# Design review: a minibinder against a RelE/ParE family toxin

The starting design was a 74-residue minibinder that laid two helices and its tail against a type II toxin-antitoxin system RelE/ParE family toxin from Acidobacteriota.

Target sequence: MRRIVFSAEAKSDIRAIPQHIAMNILAAIHRFAEHGIGDVKELRGEAGEKRLRVGDYRVRFTEEHPQTLHIHTVRNRKDAYR

Starting binder sequence: QEEMVREVFAFLKRKGVPLSPPLRRMARYAGREFAKALAKVPDPGERARTARQLMSLLAAVLSDNENFAADDDQ

A model of the two together, with the target as the first chain:
Amino acid sequence: MRRIVFSAEAKSDIRAIPQHIAMNILAAIHRFAEHGIGDVKELRGEAGEKRLRVGDYRVRFTEEHPQTLHIHTVRNRKDAYR
Amino acid sequence: QEEMVREVFAFLKRKGVPLSPPLRRMARYAGREFAKALAKVPDPGERARTARQLMSLLAAVLSDNENFAADDDQ
Repeated sequence: MRRIVFSAEAKSDIRAIPQHIAMNILAAIHRFAEHGIGDVKELRGEAGEKRLRVGDYRVRFTEEHPQTLHIHTVRNRKDAYR
Repeated sequence: QEEMVREVFAFLKRKGVPLSPPLRRMARYAGREFAKALAKVPDPGERARTARQLMSLLAAVLSDNENFAADDDQ
């Protein structure tokens, strides 16, 4: 599994999400970090930023060498671009 | 499920994660969900590795340390 680091904002986001949804999001992050599987797209603007889609939520992250994922935010689709 | 919940609490304590009442509820829920997911993993070695990865990920979310990283380390 790649190393995963959560920003303070991402931790706050996840803690505010209902538990069953939060667990689904963590499972999706785990699958991506371990197997490279997930609905991932590159975002325009900031170099290297991507988002992982999990239901109505978007996990924004960057990838760093060596093998580290930095999770920036976890937001509902409605809030992901605000 | 009870064994996995106990392991989650032990892991979080080892990592210095504060266990306020809301966080205890989340950790208990997570432990039960991890047990369900791990029951689907037939290989004991893979199951143990996956358990550590999931607990490490949970600890990373619940930790106040900004530099805390989830990885395979125990």

Binder helix 2 rested on target Q19, H20 and M23. Helix 3 covered the target's hydrophobic I4, F6, I14 and L26 and made polar contacts with its H30 and E34. The tail ran past target K11 and R15 to the target's first strand.

All structures and changes in binding were computed, with none measured experimentally. Each variant was made from the baseline, the best design up to that point, and combined several binder mutations, so their individual effects could only be inferred.

## 1. Positions 26 and 65

The mutations were M to W at position 26 and N to G at position 65, where the old residues made backbone hydrogen bonds to target Q19 and K11, respectively. The variant ranked worse. W26 lay against target I14, R15, Q19 and A22, and G65 kept its bond. Losing the Q19 bond, and another between binder A70 and target I4, may have outweighed the added packing.

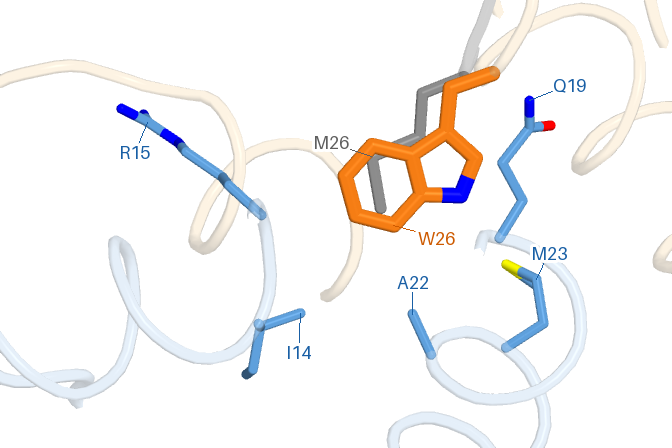
M to W at position 26 (old side chain gray, new orange), with target I14, R15, Q19, A22 and M23 in blue. Here and below, any dashes link polar atoms that lie close in one sampled model; a bond that most other predictions lack is treated as absent in the text.

## 2. Positions 62 and 66

L to R at position 62 came with E to K at position 66. L62 had a backbone hydrogen bond to target R15, while E66 grazed target V5, F6, A8 and K11. Computed binding went down sharply. No reliable pose emerged, though added positive charge near target K11 and R15 was a plausible cause.

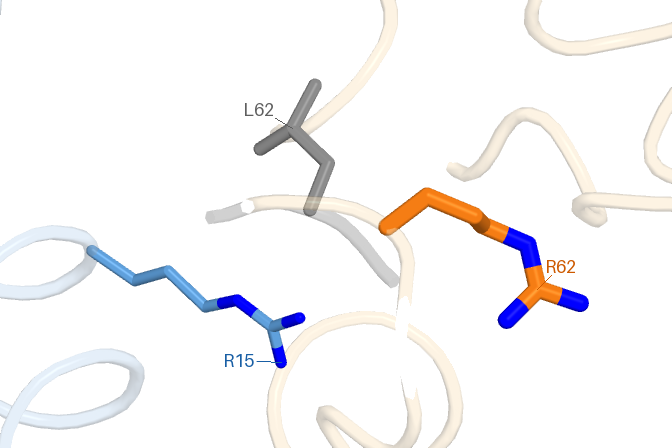
L to R at position 62, overlaid on the baseline pose beside target R15.

## 3. Positions 64 and 69

This variant combined D to Y at position 64 with A to F at position 69. D64 had formed a salt bridge with target R15, and A69 had skimmed target R3, I4 and V5. Predicted binding was greatly reduced. The binder could not be placed confidently, perhaps because it had lost a charge pair or gained too much bulk.

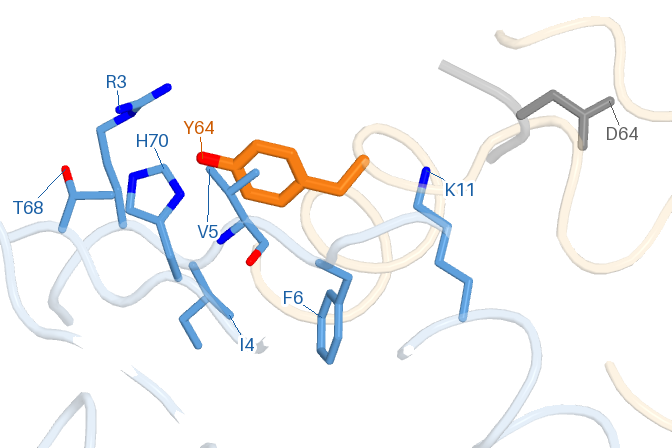
D to Y at position 64, overlaid on the baseline pose, with target residues including R3, I4, V5, F6 and K11.

## 4. Positions 49 and 54

Helix 3 received R to K at position 49, the salt-bridge partner of target E34, and L to I at position 54, which rested on target H30. The pair was predicted to destabilize the complex strongly. Both contacts survived, although binder V61 left target L26. The contacts did little to explain so large a drop.

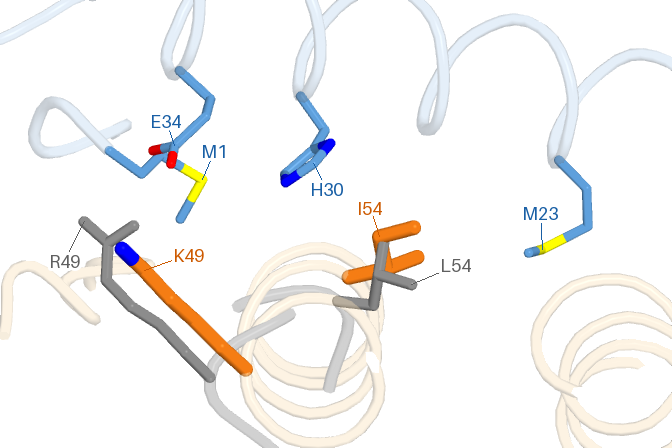
R to K at position 49 and L to I at position 54, with target M1, M23, H30 and E34.

## 5. Positions 58 and 72

L to I at position 58 accompanied D to E at position 72. L58 had no lasting target contact, and D72 leaned on target M1. Predicted binding was essentially unchanged, and the baseline stayed. I58 brushed target M23 and L26. E72 hydrogen-bonded to the backbone of target M1, a gain possibly offset by repulsion from target E34.

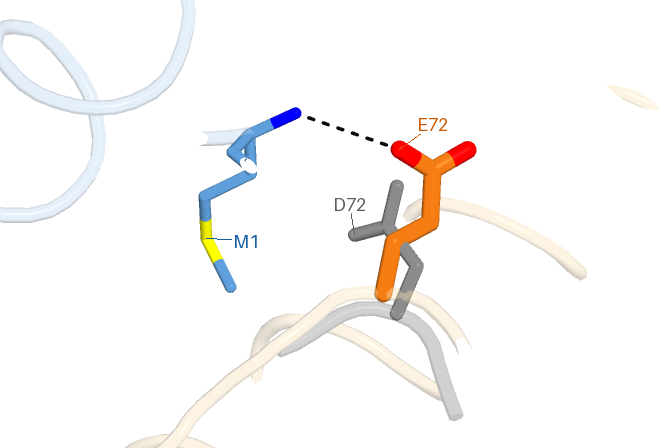
D to E at position 72, beside target M1.

## 6. Positions 33, 54 and 60

The mutations were E to D at position 33, L to I at position 54 and A to I at position 60. E33 had grazed target M23, while L54 and A60 sat against target H30 and F6. The variant ranked far worse. I54 added target A27, but I60 lost target F6 and binder Q53 lost its bond to target E34. Isoleucine may have been too bulky at position 60.

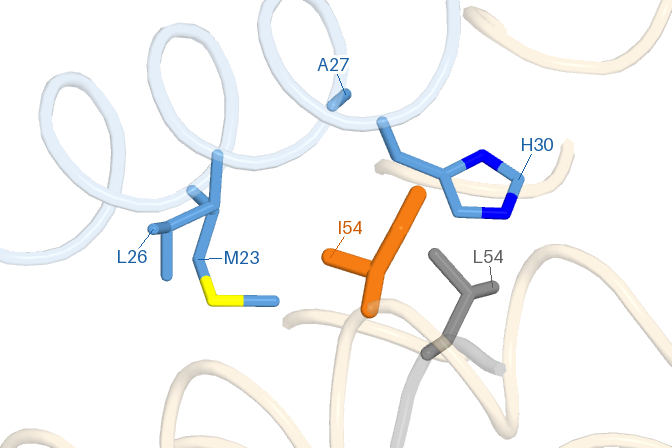
L to I at position 54, with target M23, L26, A27 and H30.

## 7. Positions 33 and 58

E to M at position 33, in slight contact with target M23, was paired with L to M at position 58, which had no steady partner. Together they were expected to hurt badly. With no dependable pose, the contacts offered no explanation.

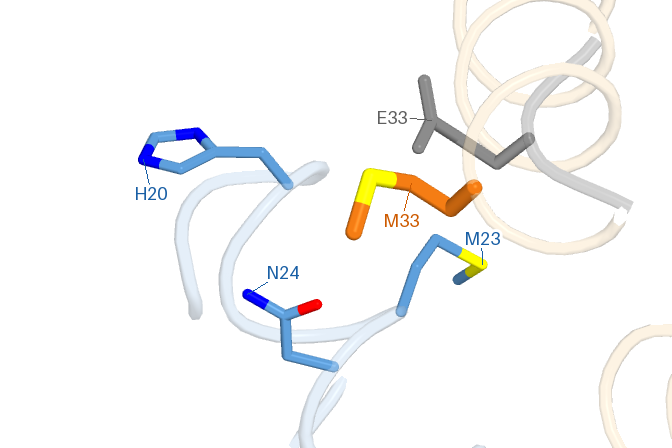
E to M at position 33, with target H20, M23 and N24.

## 8. Positions 53 and 65

This variant carried Q to M at position 53 and N to S at position 65. Q53 had touched target M1 and hydrogen-bonded to target H30 and E34; N65 had a backbone bond to target K11. Computed binding fell steeply. S65 kept its bond, and M53 kept the packing but neither hydrogen bond, suggesting that the glutamine amide mattered.

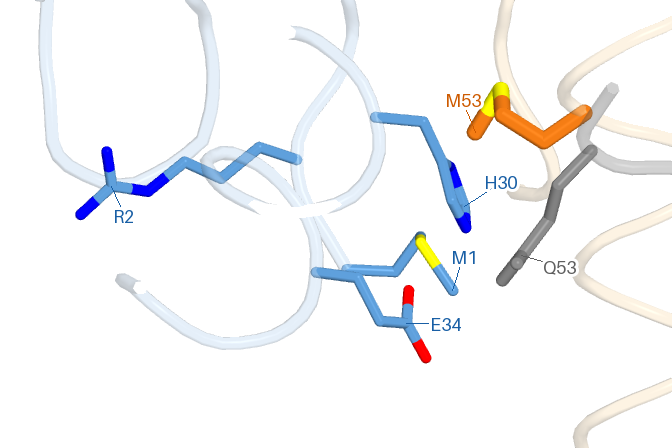
Q to M at position 53, with target M1, R2, H30 and E34.

## 9. Positions 66 and 70

The tail received E to D at position 66, which lightly touched target K11 and its neighbors, and A to E at position 70, which bonded backbone to backbone with target I4. Predicted binding was reduced. D66 gained a salt bridge to target K11, but binder positions 62, 65 and 70 lost their backbone bonds, probably a poor exchange.

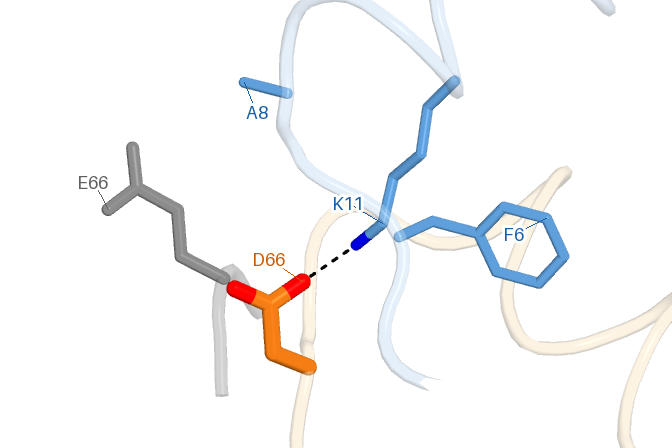
E to D at position 66, with target F6, A8 and K11.

## 10. Positions 33 and 71

E to A at position 33 came with D to E at position 71. E33 had only skimmed target M23, and D71 lay against target R3. The variant ranked better and became the baseline. A33 settled on target M23, while E71 added a salt bridge to target R3. A small nonpolar group likely suited the methionine, and the longer acid could reach the arginine's charge.

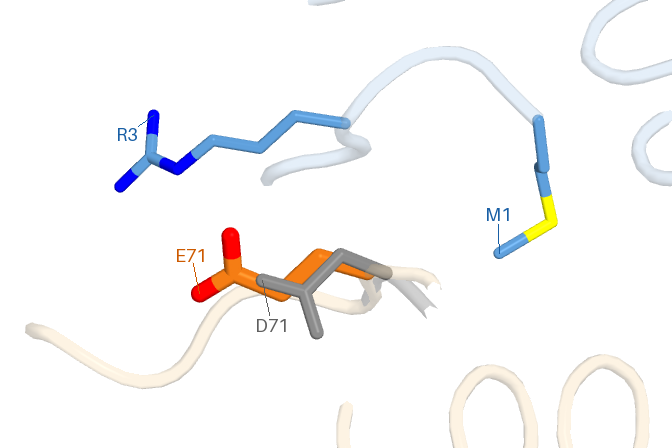
D to E at position 71, with target M1 and R3.

## 11. Positions 54 and 57

The mutations were L to R at position 54 and L to I at position 57. Both leucines had contacted target H30, with L57 also on target I4 and F6. The pair was predicted to stabilize the complex and was carried forward. R54 reached target A27 and hydrogen-bonded to H30, while I57 added target M1 and L26. These gains apparently outweighed placing R54 near the positive target R31.

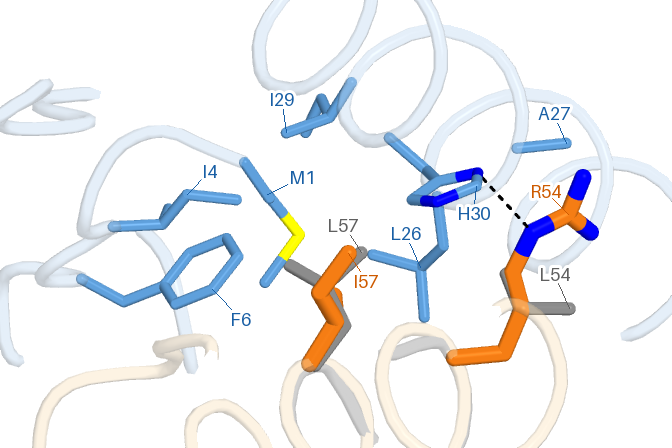
L to R at position 54 and L to I at position 57, with target residues including M1, I4, F6, L26 and H30.

## 12. Positions 33 and 57

This variant combined A to E at position 33, on target M23, with I to M at position 57, on target M1, I4, F6, L26 and H30. It ranked much worse. E33 held no steady contact, and M57 gained target I29 but lost M1 and F6. Poorer hydrophobic packing at either site could have been responsible.

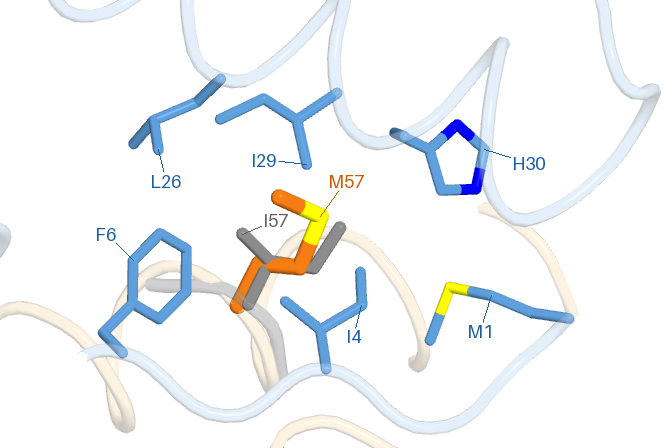
I to M at position 57, with target M1, I4, F6, L26, I29 and H30.

## 13. Positions 64 and 71

D to Q at position 64 and E to D at position 71 changed the salt-bridge partners of target R15 and R3, respectively. Predicted binding dropped heavily. The pose was uncertain, but neutralizing one acid and shortening the other may have weakened both pairings.

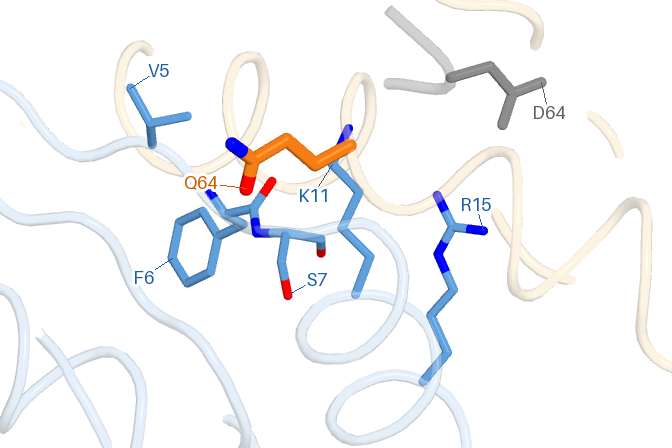
D to Q at position 64, overlaid on the baseline pose, with target V5, F6, S7, K11 and R15.

## 14. Positions 29 and 68

Y to L at position 29 accompanied F to D at position 68. Y29 had covered target Q19, H20 and M23, while F68 brushed target I4 and V5. The mutations were expected to hurt considerably. D68 formed a salt bridge with target R3, but binder positions 29, 30 and 33 all lost target M23. The aromatic ring may have helped seat helix 2.

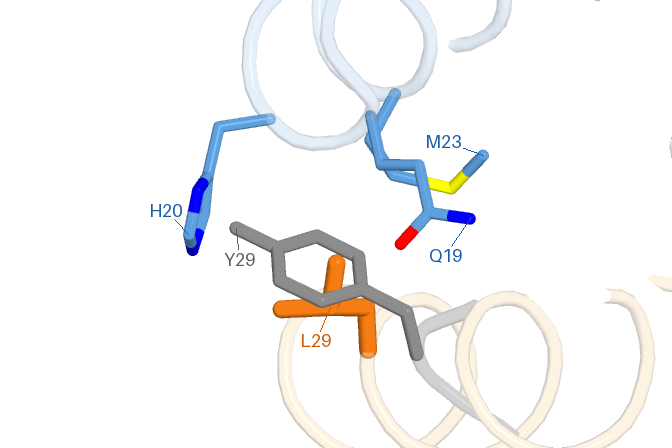
Y to L at position 29, with target Q19, H20 and M23.

## 15. Positions 60 and 71

A to L at position 60, against target F6, was paired with E to K at position 71, salt-bridged to target R3. Computed binding went far down. L60 still met target F6, but K71 had no stable partner, the pose shifted, and binder R49 lost its bridge to target E34. Crowding and charge repulsion were both plausible causes.

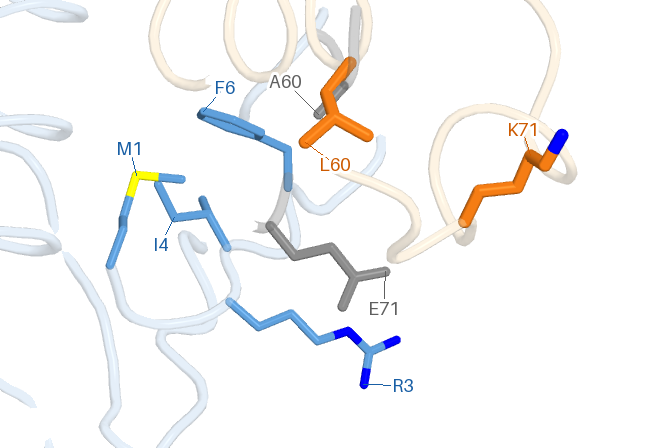
A to L at position 60 and E to K at position 71, with target M1, R3, I4 and F6.

## 16. Positions 18, 54 and 69

The mutations were P to K at position 18, R to Y at position 54 and A to V at position 69. P18 had no steady contact, R54 met target A27 and H30, and A69 touched target R3. Predicted binding was improved, and all three entered the baseline. K18 stayed unengaged, Y54 lay on target H30, and V69 added target V5. Extra strand packing and relief of repulsion from target R31 may both have contributed.

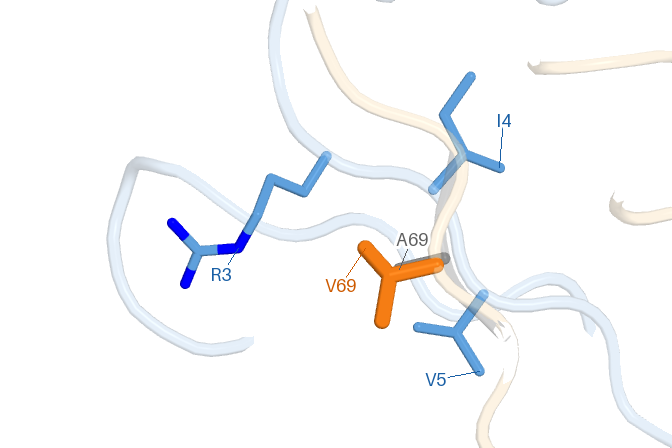
A to V at position 69, with target R3, I4 and V5.

## 17. Positions 60 and 69

This variant carried A to Y at position 60, on target F6, and V to Y at position 69, on target R3 and V5. It ranked far worse. No trustworthy pose was found; the rings were possibly too large for these sites.

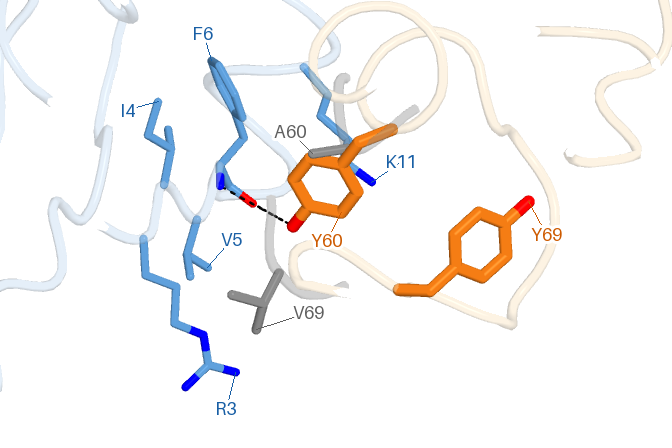
A to Y at position 60 and V to Y at position 69, with target R3, I4, V5, F6 and K11.

## The resulting design

Variant 16 was the overall best and ranked far better than the start. It carried K18, A33, Y54, I57, V69 and E71.

Final binder sequence: QEEMVREVFAFLKRKGVKLSPPLRRMARYAGRAFAKALAKVPDPGERARTARQYMSILAAVLSDNENFVAEDDQ

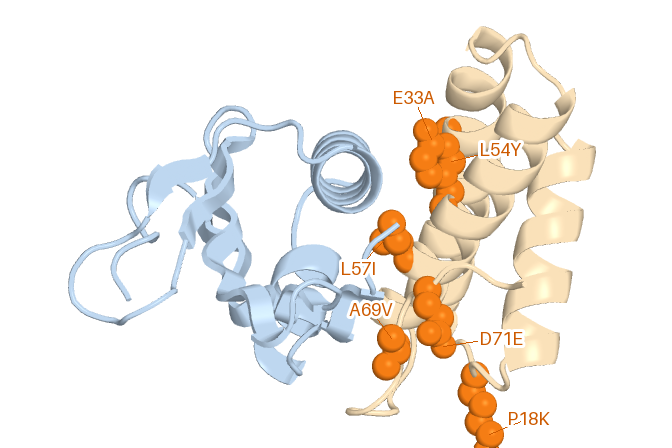
The final complex, with the target pale blue, the binder pale orange and side chains that differ from the start as orange spheres.

## What this target wants from a binder

The predictions favored a hydrophobic center on binder helix 3, with I57, a small A60 and V61 covering target I4, F6, I14 and L26. Beside it, they favored polar Q53 and positive R49 at target H30 and E34, with tyrosine at position 54 on H30. On helix 2, aromatic Y29 and small A30 and A33 covered target M23.

In the tail, the preferred design placed acids at positions 64 and 71 against target R15 and R3, and a modest hydrophobic residue at 69 on the target strand. It also kept backbone bonds to target I4, K11 and R15.

The predictions disfavored variants with larger residues at binder position 60, aromatics at 69, isoleucine at 54, methionine at 53 or 57, no acid at 64, or positive charge at 62, 66 or 71. None of these mutations was tested alone, so the recurring patterns, such as keeping position 60 small and position 64 acidic, were the best supported.